The starting design is a 71-residue minibinder with three helices, modelled against an ACB domain-containing protein. Every structure and outcome described here comes from computational prediction, and none has been measured.

Target sequence: MQFDKAAGDVKKLKSLPSDSDLLELYALFKQATVGDSDPSKAPGFLDLKGKAKFEAWTKKKGLSKEDAQKAYIAKVEQLIASIGLQ

Starting binder sequence: QEEERRLSRQGLRFLVFMFADEARELVKKVSDPEEAYRLIKRYVKEQSPFFGDLSEEEIEEVVRELLKEIQ

Predicted structure:
């Protein structure tokens, strides 16, 4: 509900967030919707982009889905304040 | 009214970033381009409510860009 509102607002940011901010949003989204990452499903050796995303998600291990949702919302609000909405 | 601008170029890049890894995994063993398209489209539709509900046109735009990204 508020979580999906925040994700919708990210599409309306005036510019694309930095790579590190994108990884944080991805990690929190996956933690919020799936939960902990599964180490047996880590991306292959040569998939550097997938590796960065999986590592970022794995660092959120232990956050509840509810806490991940709250963190995602807070991050989006921070980005709206710094970047602006279209 | 101003909904025609809700999927900007930056919004498209964001959604592609968010979905590319799962899309790649979904079609990893799929050789038929039409089946790959259907699987990715279903996935994007399932995610759409988390991103402010995407129109059908926006969904198809995201799917096409995802296919390019994961090729």
């Amino acid at each position: 509900m508020q979580f999906d509102k925040a994700a919708g607002d990210v599409k309306k940011l005036k510019s694309l967030p930095s790579d590190s901010d994108l990884l944080e949003l991805y990690a929190l989204f996956k933690q919020a919707t799936v939960g902990d990452s599964d180490p047996s499903k880590a991306p292959g050796f040569l998939d550097l982009k997938g590796k960065a995303k999986f590592e970022a998600w794995t660092k959120k291990k232990g956050l509840s889905k509810e806490d991940a949702q709250k963190a995602y919302i807070a991050k989006v609000e921070q980005l709206i304040a710094s970047i602006g909405l279209q | 009214q101003e909904e025609e601008r809700r999927l900007s170029r930056q919004g498209l890049r964001f959604l592609v970033f968010m979905f590319a890894d799962e899309a790649r995994e979904l079609v990893k063993k799929v050789s038929d381009p039409e089946e790959a398209y259907r699987l990715i489209k279903r996935y994007v539709k399932e995610q759409s409510p988390f991103f402010g509900d995407l129109s059908e046109e926006e969904i198809e735009e995201v799917v096409r860009e995802l296919l390019k990204e994961i090729q």

The binder's first helix supplies most of the interface. Its F14 sits against target V10 and L22, F17 against target L22, L23 and K53, and M18 against target Y26 and F29. Binder Q10 and R13 lie along the target loop around L16, and binder D21 forms a salt bridge with target K53. From the second helix, F50 reaches target F3, F29 and T33, while F51 meets target A7 and F29 and makes a backbone hydrogen bond to target K11. Binder L15 and L54 also rest against that lysine, and E69 in the third helix pairs with target K49.

## Variant 1: position 14

Substituting F to L at position 14, in the binder's first helix, is predicted to be beneficial. The leucine keeps the phenylalanine's contacts with target V10 and L22 and adds target P17. Further along the helix, binder F19 now meets target F29, D21 hydrogen-bonds to target Y26, and E22 pairs with target K30, although some contacts go, including the salt bridge from binder E69. The smaller hydrophobic side chain may let the helix settle more closely. This variant becomes the parent, the best design so far and the one on which new substitutions are made.

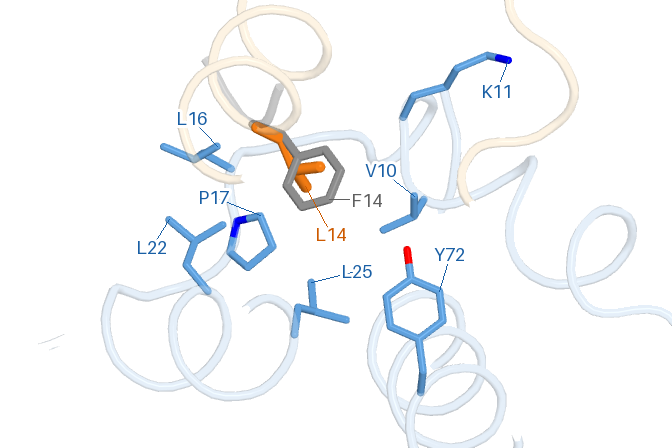
F to L at binder position 14, with the old side chain in gray, the new one in orange, and target residues including V10, P17 and L22 in blue. Throughout, dashed lines are the polar contacts of just the one model drawn; the text follows the consensus of the predictions, so the two can differ.

## Variant 2: position 50

F to E at position 50, in the second helix, is predicted to be strongly deleterious. The parent's phenylalanine lies against target F3, F29 and T33 and makes a backbone hydrogen bond to target Y72. Glutamate retains only the contact with F29. A charged group is costly to strip of water and probably makes a poor replacement for a ring on this largely nonpolar patch. The parent is kept.

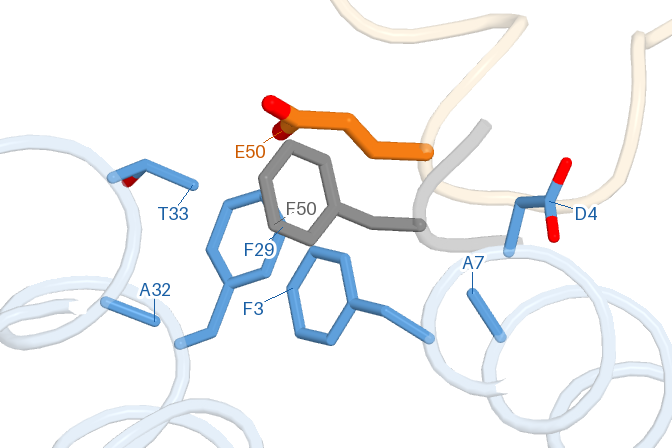
F to E at binder position 50, beside target F3, F29 and T33.

## Variant 3: positions 50 and 53

Combining F to E at position 50 with D to G at position 53 is also predicted to be strongly deleterious. Binder E50 again holds only target F29. Position 53, in the loop after the second helix, just grazes target K11 with either residue. Since the glutamate alone gives a similar outcome, it likely accounts for the loss. Neither substitution is carried forward from this variant.

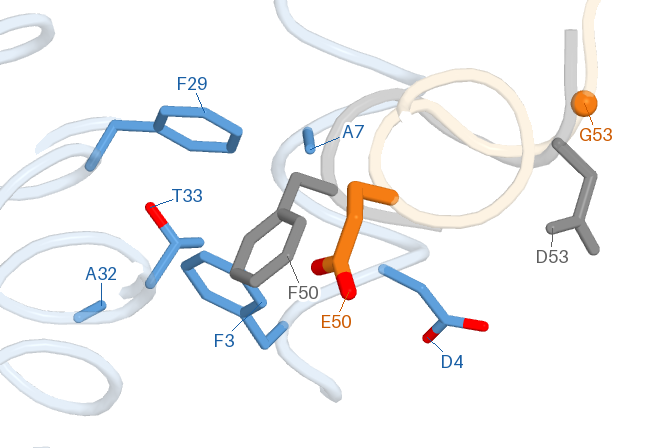
F to E at binder position 50 and D to G at position 53, with target F3, F29 and T33.

## Variant 4: positions 22 and 50

E to D at position 22 together with F to E at position 50 is predicted to be deleterious. In the first helix, the shorter D22 preserves the salt bridge to target K30. Binder E50 only skims the surface around target F3 and F29 that the ring used to cover. The penalty is milder than with E50 alone, for reasons the contacts leave unclear. The parent stands.

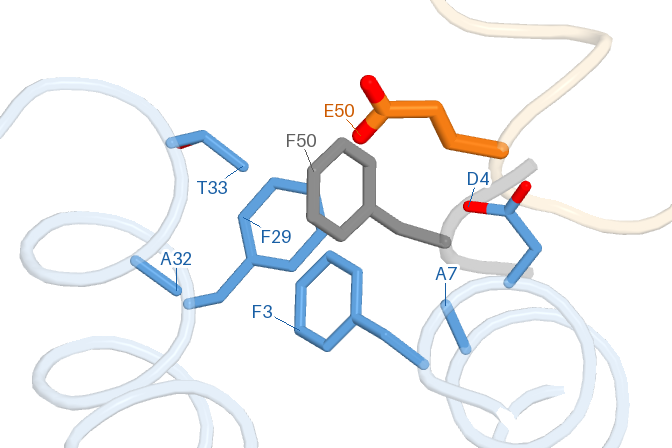
F to E at binder position 50, near target F3, D4, A7 and F29.

## Variant 5: positions 13 and 20

The pair R to K at position 13 and A to G at position 20, both in the first helix, is predicted to be neutral. Lysine leans on target L16 as arginine does, consistent with both having long aliphatic stems. Glycine gives up only alanine's faint contact with target K53. The salt bridge between binder E22 and target K30 disappears without an evident net cost. The parent is unchanged.

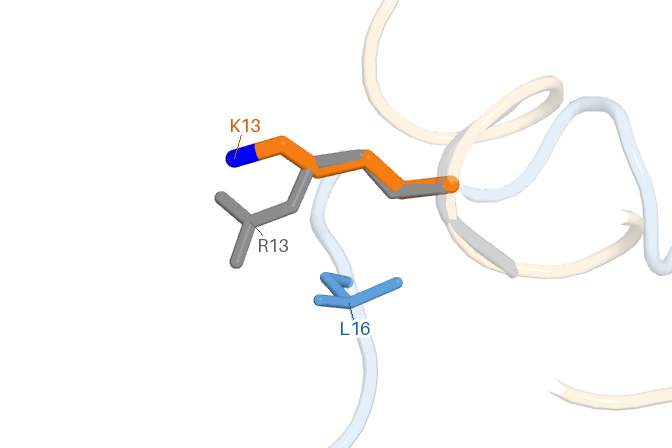
R to K at binder position 13, next to target L16.

## Variant 6: positions 19 and 52

With F to M at position 19 and G to L at position 52, the predicted effect is deleterious. Methionine in the first helix maintains the contact with target F29. In the loop, where glycine only brushes the target, leucine rests on target G8 and makes a backbone hydrogen bond to target K11. Meanwhile, binder F17 loses target L23. Removing either the aromatic ring or the flexible glycine could outweigh the added contacts, but their effects cannot be separated. Both substitutions are dropped.

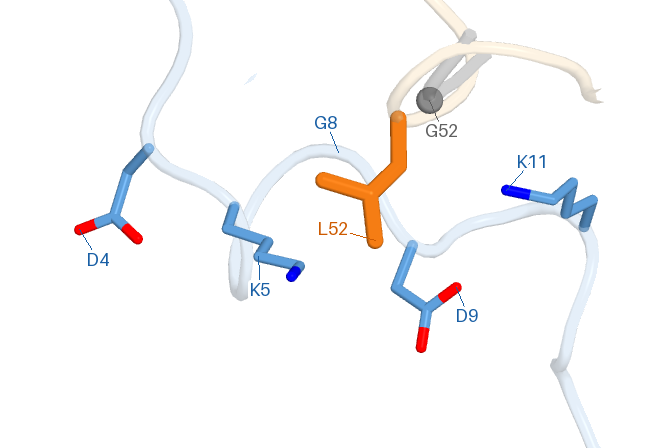
G to L at binder position 52, near target G8, D9 and K11.

## Variant 7: position 11

G to Y at position 11, in the first helix, is predicted to be deleterious. Glycine hardly reaches target K11, whereas tyrosine presses against target V10 and K11. At the same time, binder L7 loses target K11, F51 loses target V10, and R13 loses target L16. The large ring appears to displace neighbours from a surface they already cover. The parent keeps its glycine.

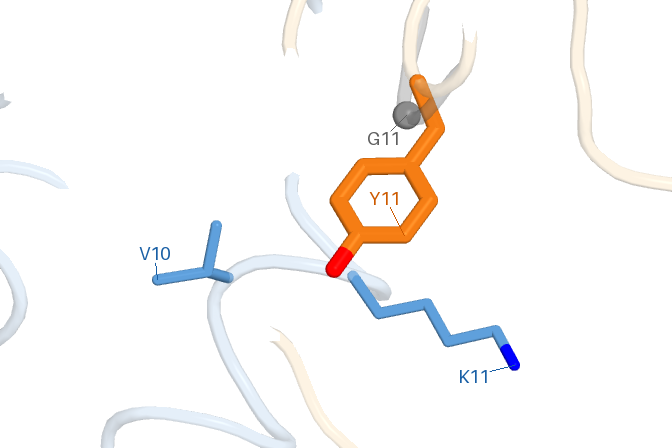
G to Y at binder position 11, beside target V10 and K11.

## Variant 8: position 50

A deleterious effect is predicted for F to N at position 50. Asparagine stays in touch with target F29 but gives up target F3 and T33, along with the backbone hydrogen bond to target Y72. Because asparagine is uncharged, glutamate's charge is unlikely to be the whole problem here, and lost nonpolar surface is the common feature. The substitution is set aside.

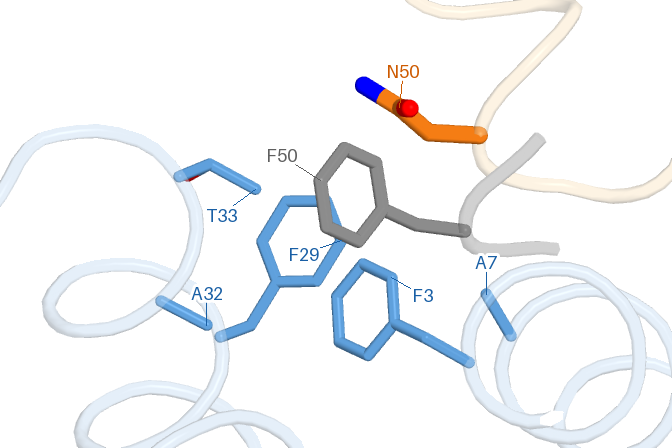
F to N at binder position 50, with target F3, F29 and T33.

## Variant 9: positions 8 and 21

S to Q at position 8 plus D to A at position 21 is predicted to be strongly deleterious. The parent's D21, in the first helix, hydrogen-bonds to target Y26 and forms a salt bridge with target K53. Alanine's side chain can do neither and makes only slight contact with them. In the loop before that helix, glutamine loses serine's marginal contacts with target K11 and Q86. Loss of the carboxylate is a plausible cause, although this variant does not isolate it. The parent is retained.

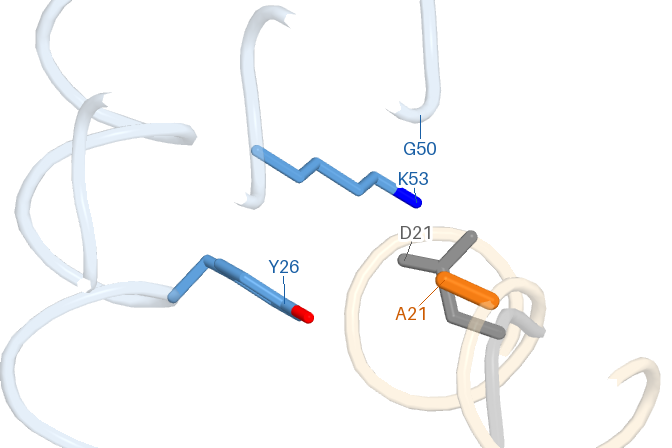
D to A at binder position 21, near target Y26 and K53.

## Variant 10: position 58

E to K at position 58, in the third helix, is predicted to be neutral. Glutamate only grazes target K11, and lysine has no lasting target contact. Elsewhere, gains and losses seem to balance: binder P49 picks up target D4 and G8, for instance, while binder D21 loses its hydrogen bond to target Y26. The position is probably too peripheral for charge reversal to matter much. The parent stays as it is.

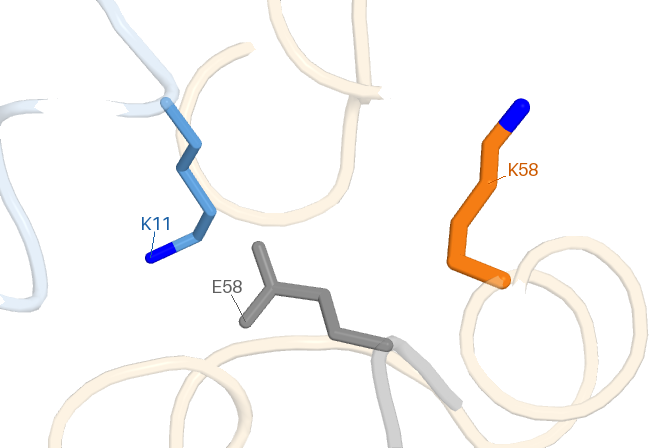
E to K at binder position 58, with target K11.

## Variant 11: position 50

For F to A at position 50, the prediction is strongly deleterious. Alanine loses target F3, T33 and Y72 and has only glancing contact with target F29 and a few nearby residues. A methyl group is nonpolar but cannot span this patch, which suggests that size matters as well as hydrophobicity. The parent keeps F50.

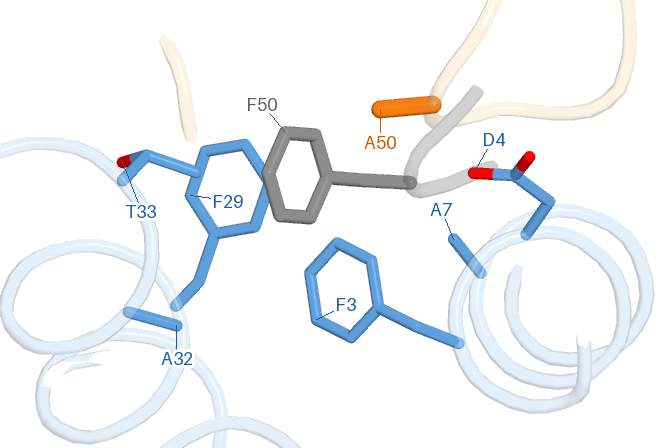
F to A at binder position 50, beside target F3, A7, F29 and T33.

## Variant 12: position 50

F to K at position 50 is likewise predicted to be strongly deleterious. Of the ring's partners, lysine retains only target F29, and the first helix loses its polar links to target Y26 and K30. With acidic, basic, neutral polar and small replacements all falling short, the site seems to prefer a bulky hydrophobic group. The variant is not kept.

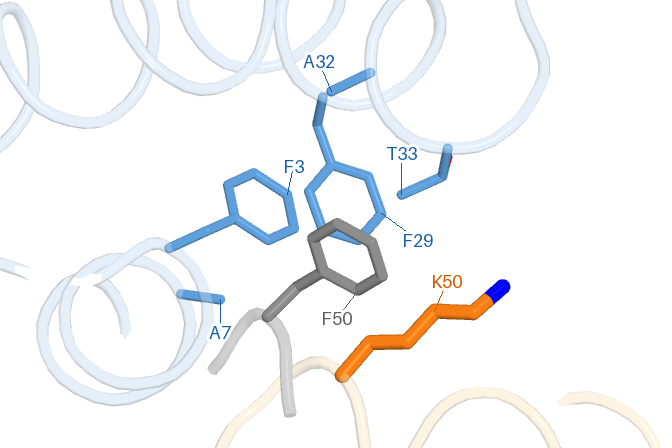
F to K at binder position 50, near target F3, F29 and T33.

## Variant 13: position 8

Substituting S to E at position 8 is predicted to be deleterious. Serine in this loop lightly touches target K11 and Q86, while glutamate finds no steady partner. Binder L7 shifts from target K11 to Q86, and binder L14 loses target P17. The same shifts appear in the variant with glutamine here, so a longer side chain may disturb how the start of the first helix sits. Position 8 may therefore share in that earlier penalty. Serine stays in the parent.

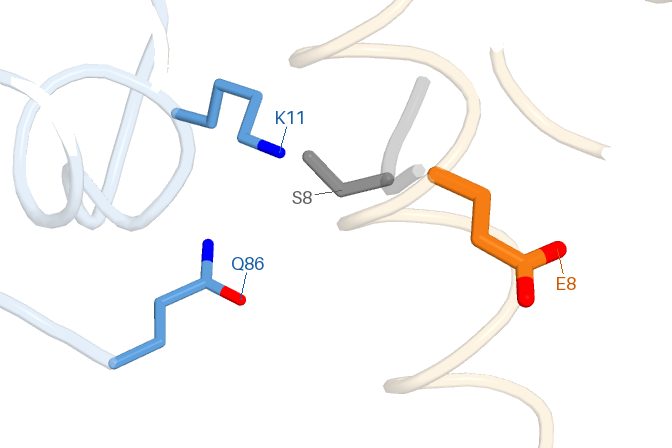
S to E at binder position 8, with target K11 and Q86.

## Variant 14: positions 4 and 20

E to H at position 4 together with A to E at position 20 is predicted to be beneficial. Position 4, near the binder's N terminus, has no steady target contact before or after. In the first helix, alanine scarcely reaches target K53, whereas glutamate forms salt bridges with target K49 and K53. Placing another acid beside these lysines is the likeliest explanation, though a contribution from the histidine cannot be excluded. Both substitutions pass into the new parent.

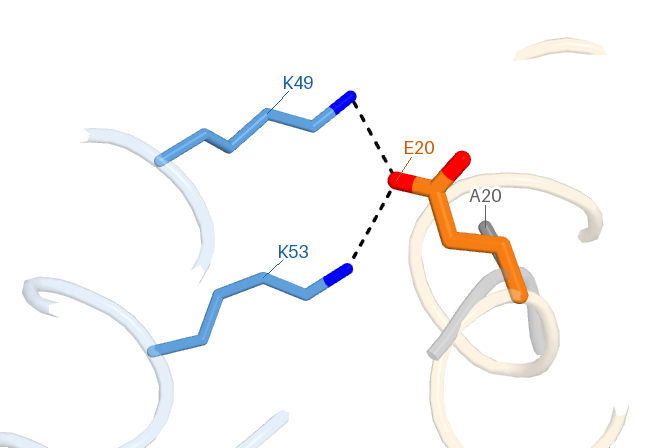
A to E at binder position 20, beside target K49 and K53.

## Variant 15: positions 45 and 53

The combination of K to R at position 45 and D to G at position 53 is predicted to be beneficial. Neither residue at position 45, in the second helix, engages the target. In the loop, aspartate's faint contact with target K11 becomes a backbone hydrogen bond from glycine, whose flexibility may ease the approach. Glycine does not make this bond in the earlier variant carrying binder E50, so its effect may depend on context, and it is not separated here from the arginine's. This variant becomes the parent.

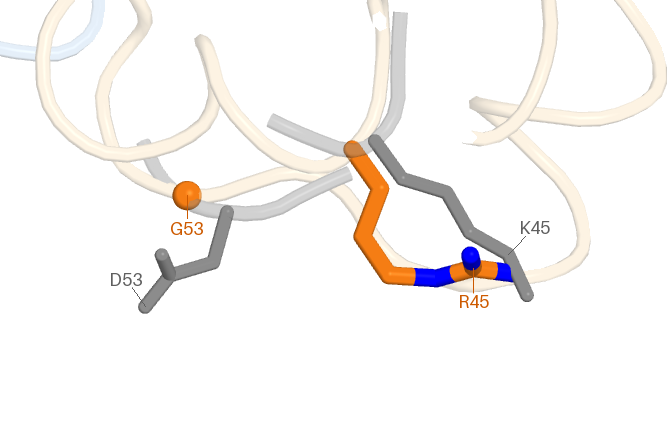
D to G at binder position 53 and K to R at position 45, with no target residue close enough to be drawn.

## Variant 16: positions 10 and 14

Q to E at position 10 with L to F at position 14 is predicted to be strongly deleterious. Both lie in the first helix. Glutamate keeps the contact with target S15 and adds a hydrogen bond to target Q86. The restored phenylalanine holds target V10 and L22 but loses P17, and binder F19 comes away from target F29. This undoes some of the gains in the first variant and fits a preference for leucine, although the glutamate may also contribute. Neither substitution is kept.

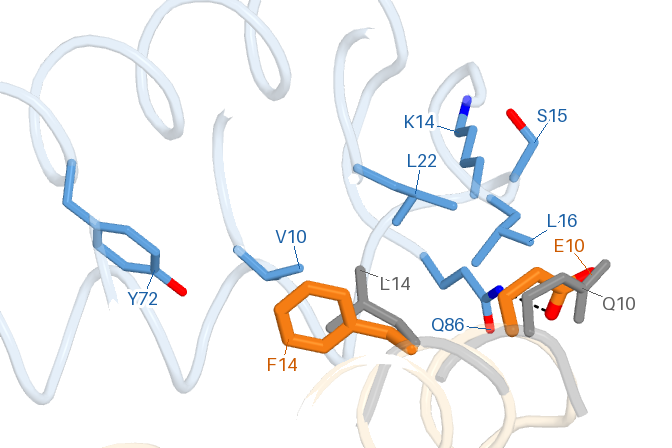
L to F at binder position 14 and Q to E at position 10, with target V10, S15, L22 and Q86.

## Variant 17: position 51

A strongly deleterious outcome is predicted for F to W at position 51, in the second helix. Tryptophan preserves the contacts with target V10 and F29 and the backbone hydrogen bond to target K11, and it also reaches target L25. Binder L14, however, loses target P17. The larger ring may crowd the region that both binder residues share around target V10, but the contacts do not explain the size of the penalty. The parent keeps F51.

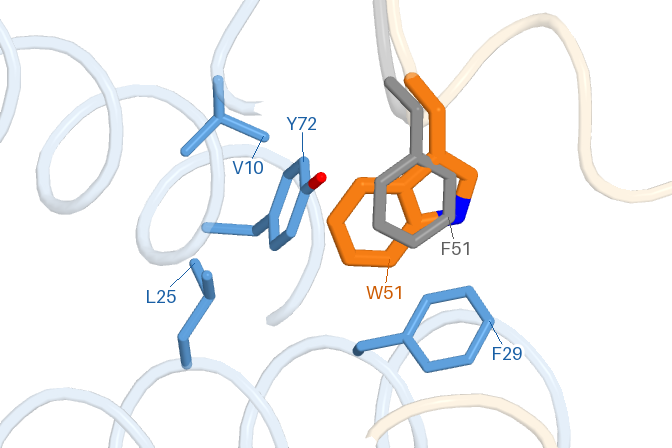
F to W at binder position 51, among target V10, L25, F29 and Y72.

## Variant 18: position 47

Q to A at position 47, in the second helix, is predicted to be neutral. Alanine sits against target F29 as glutamine does, and binder D21 gains close contact with target Y26. The glutamine's amide therefore seems to add little. The parent is unchanged.

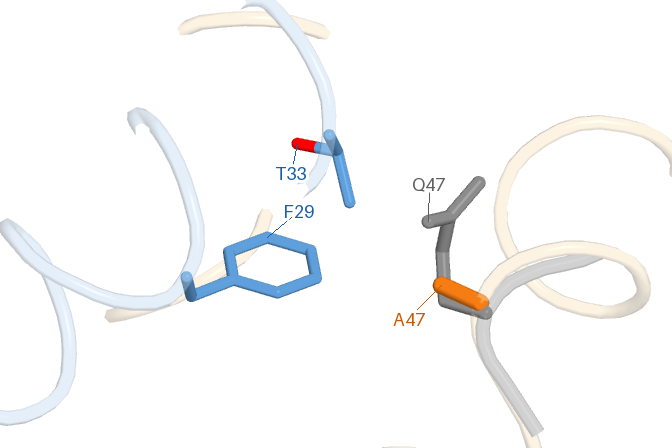
Q to A at binder position 47, near target F29 and T33.

## The final design

The best design overall is variant 15, which is predicted to be a large improvement on the start. It carries E to H at position 4, F to L at position 14, A to E at position 20, K to R at position 45 and D to G at position 53. Its interface is modelled with confidence.

Final binder sequence: QEEHRRLSRQGLRLLVFMFEDEARELVKKVSDPEEAYRLIKRYVREQSPFFGGLSEEEIEEVVRELLKEIQ

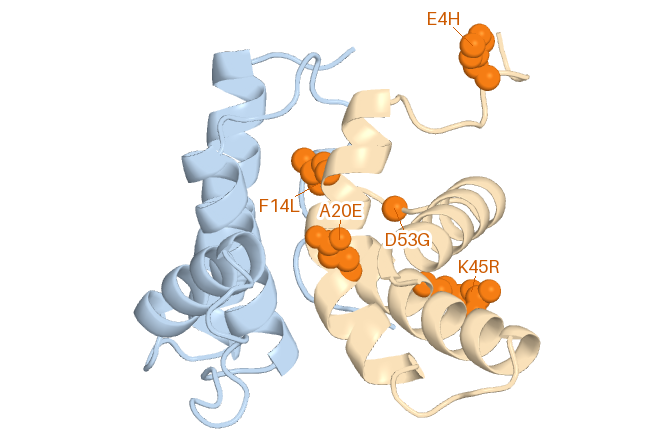
The whole final complex, with the target in pale blue, the binder in pale orange, and the side chains that differ from the start as orange spheres.

## What this target wants from a binder

The predictions favor a closely fitted hydrophobic face over target V10, L22, L25, Y26 and F29. Binder L14, F17, M18, F50 and F51 supply most of it, although F17 and M18 are never varied. The preferred size depends on the site: leucine over phenylalanine at position 14, phenylalanine over tryptophan at position 51, and phenylalanine over every small, polar or charged replacement tried at position 50.

Beside this face, the predictions favor acids at binder positions 20 and 21, facing target K49, K53 and Y26, and a glycine at position 53 whose backbone can reach target K11. Each of these preferences is inferred from paired substitutions. Binder positions 13, 47 and 58 appear tolerant of the changes tried.

The predictions argue against a bulky residue at binder position 11, longer side chains at position 8, and replacing binder F19 and G52 together. Several of these changes create new contacts yet are predicted to be deleterious, so any added contact needs weighing against those it displaces.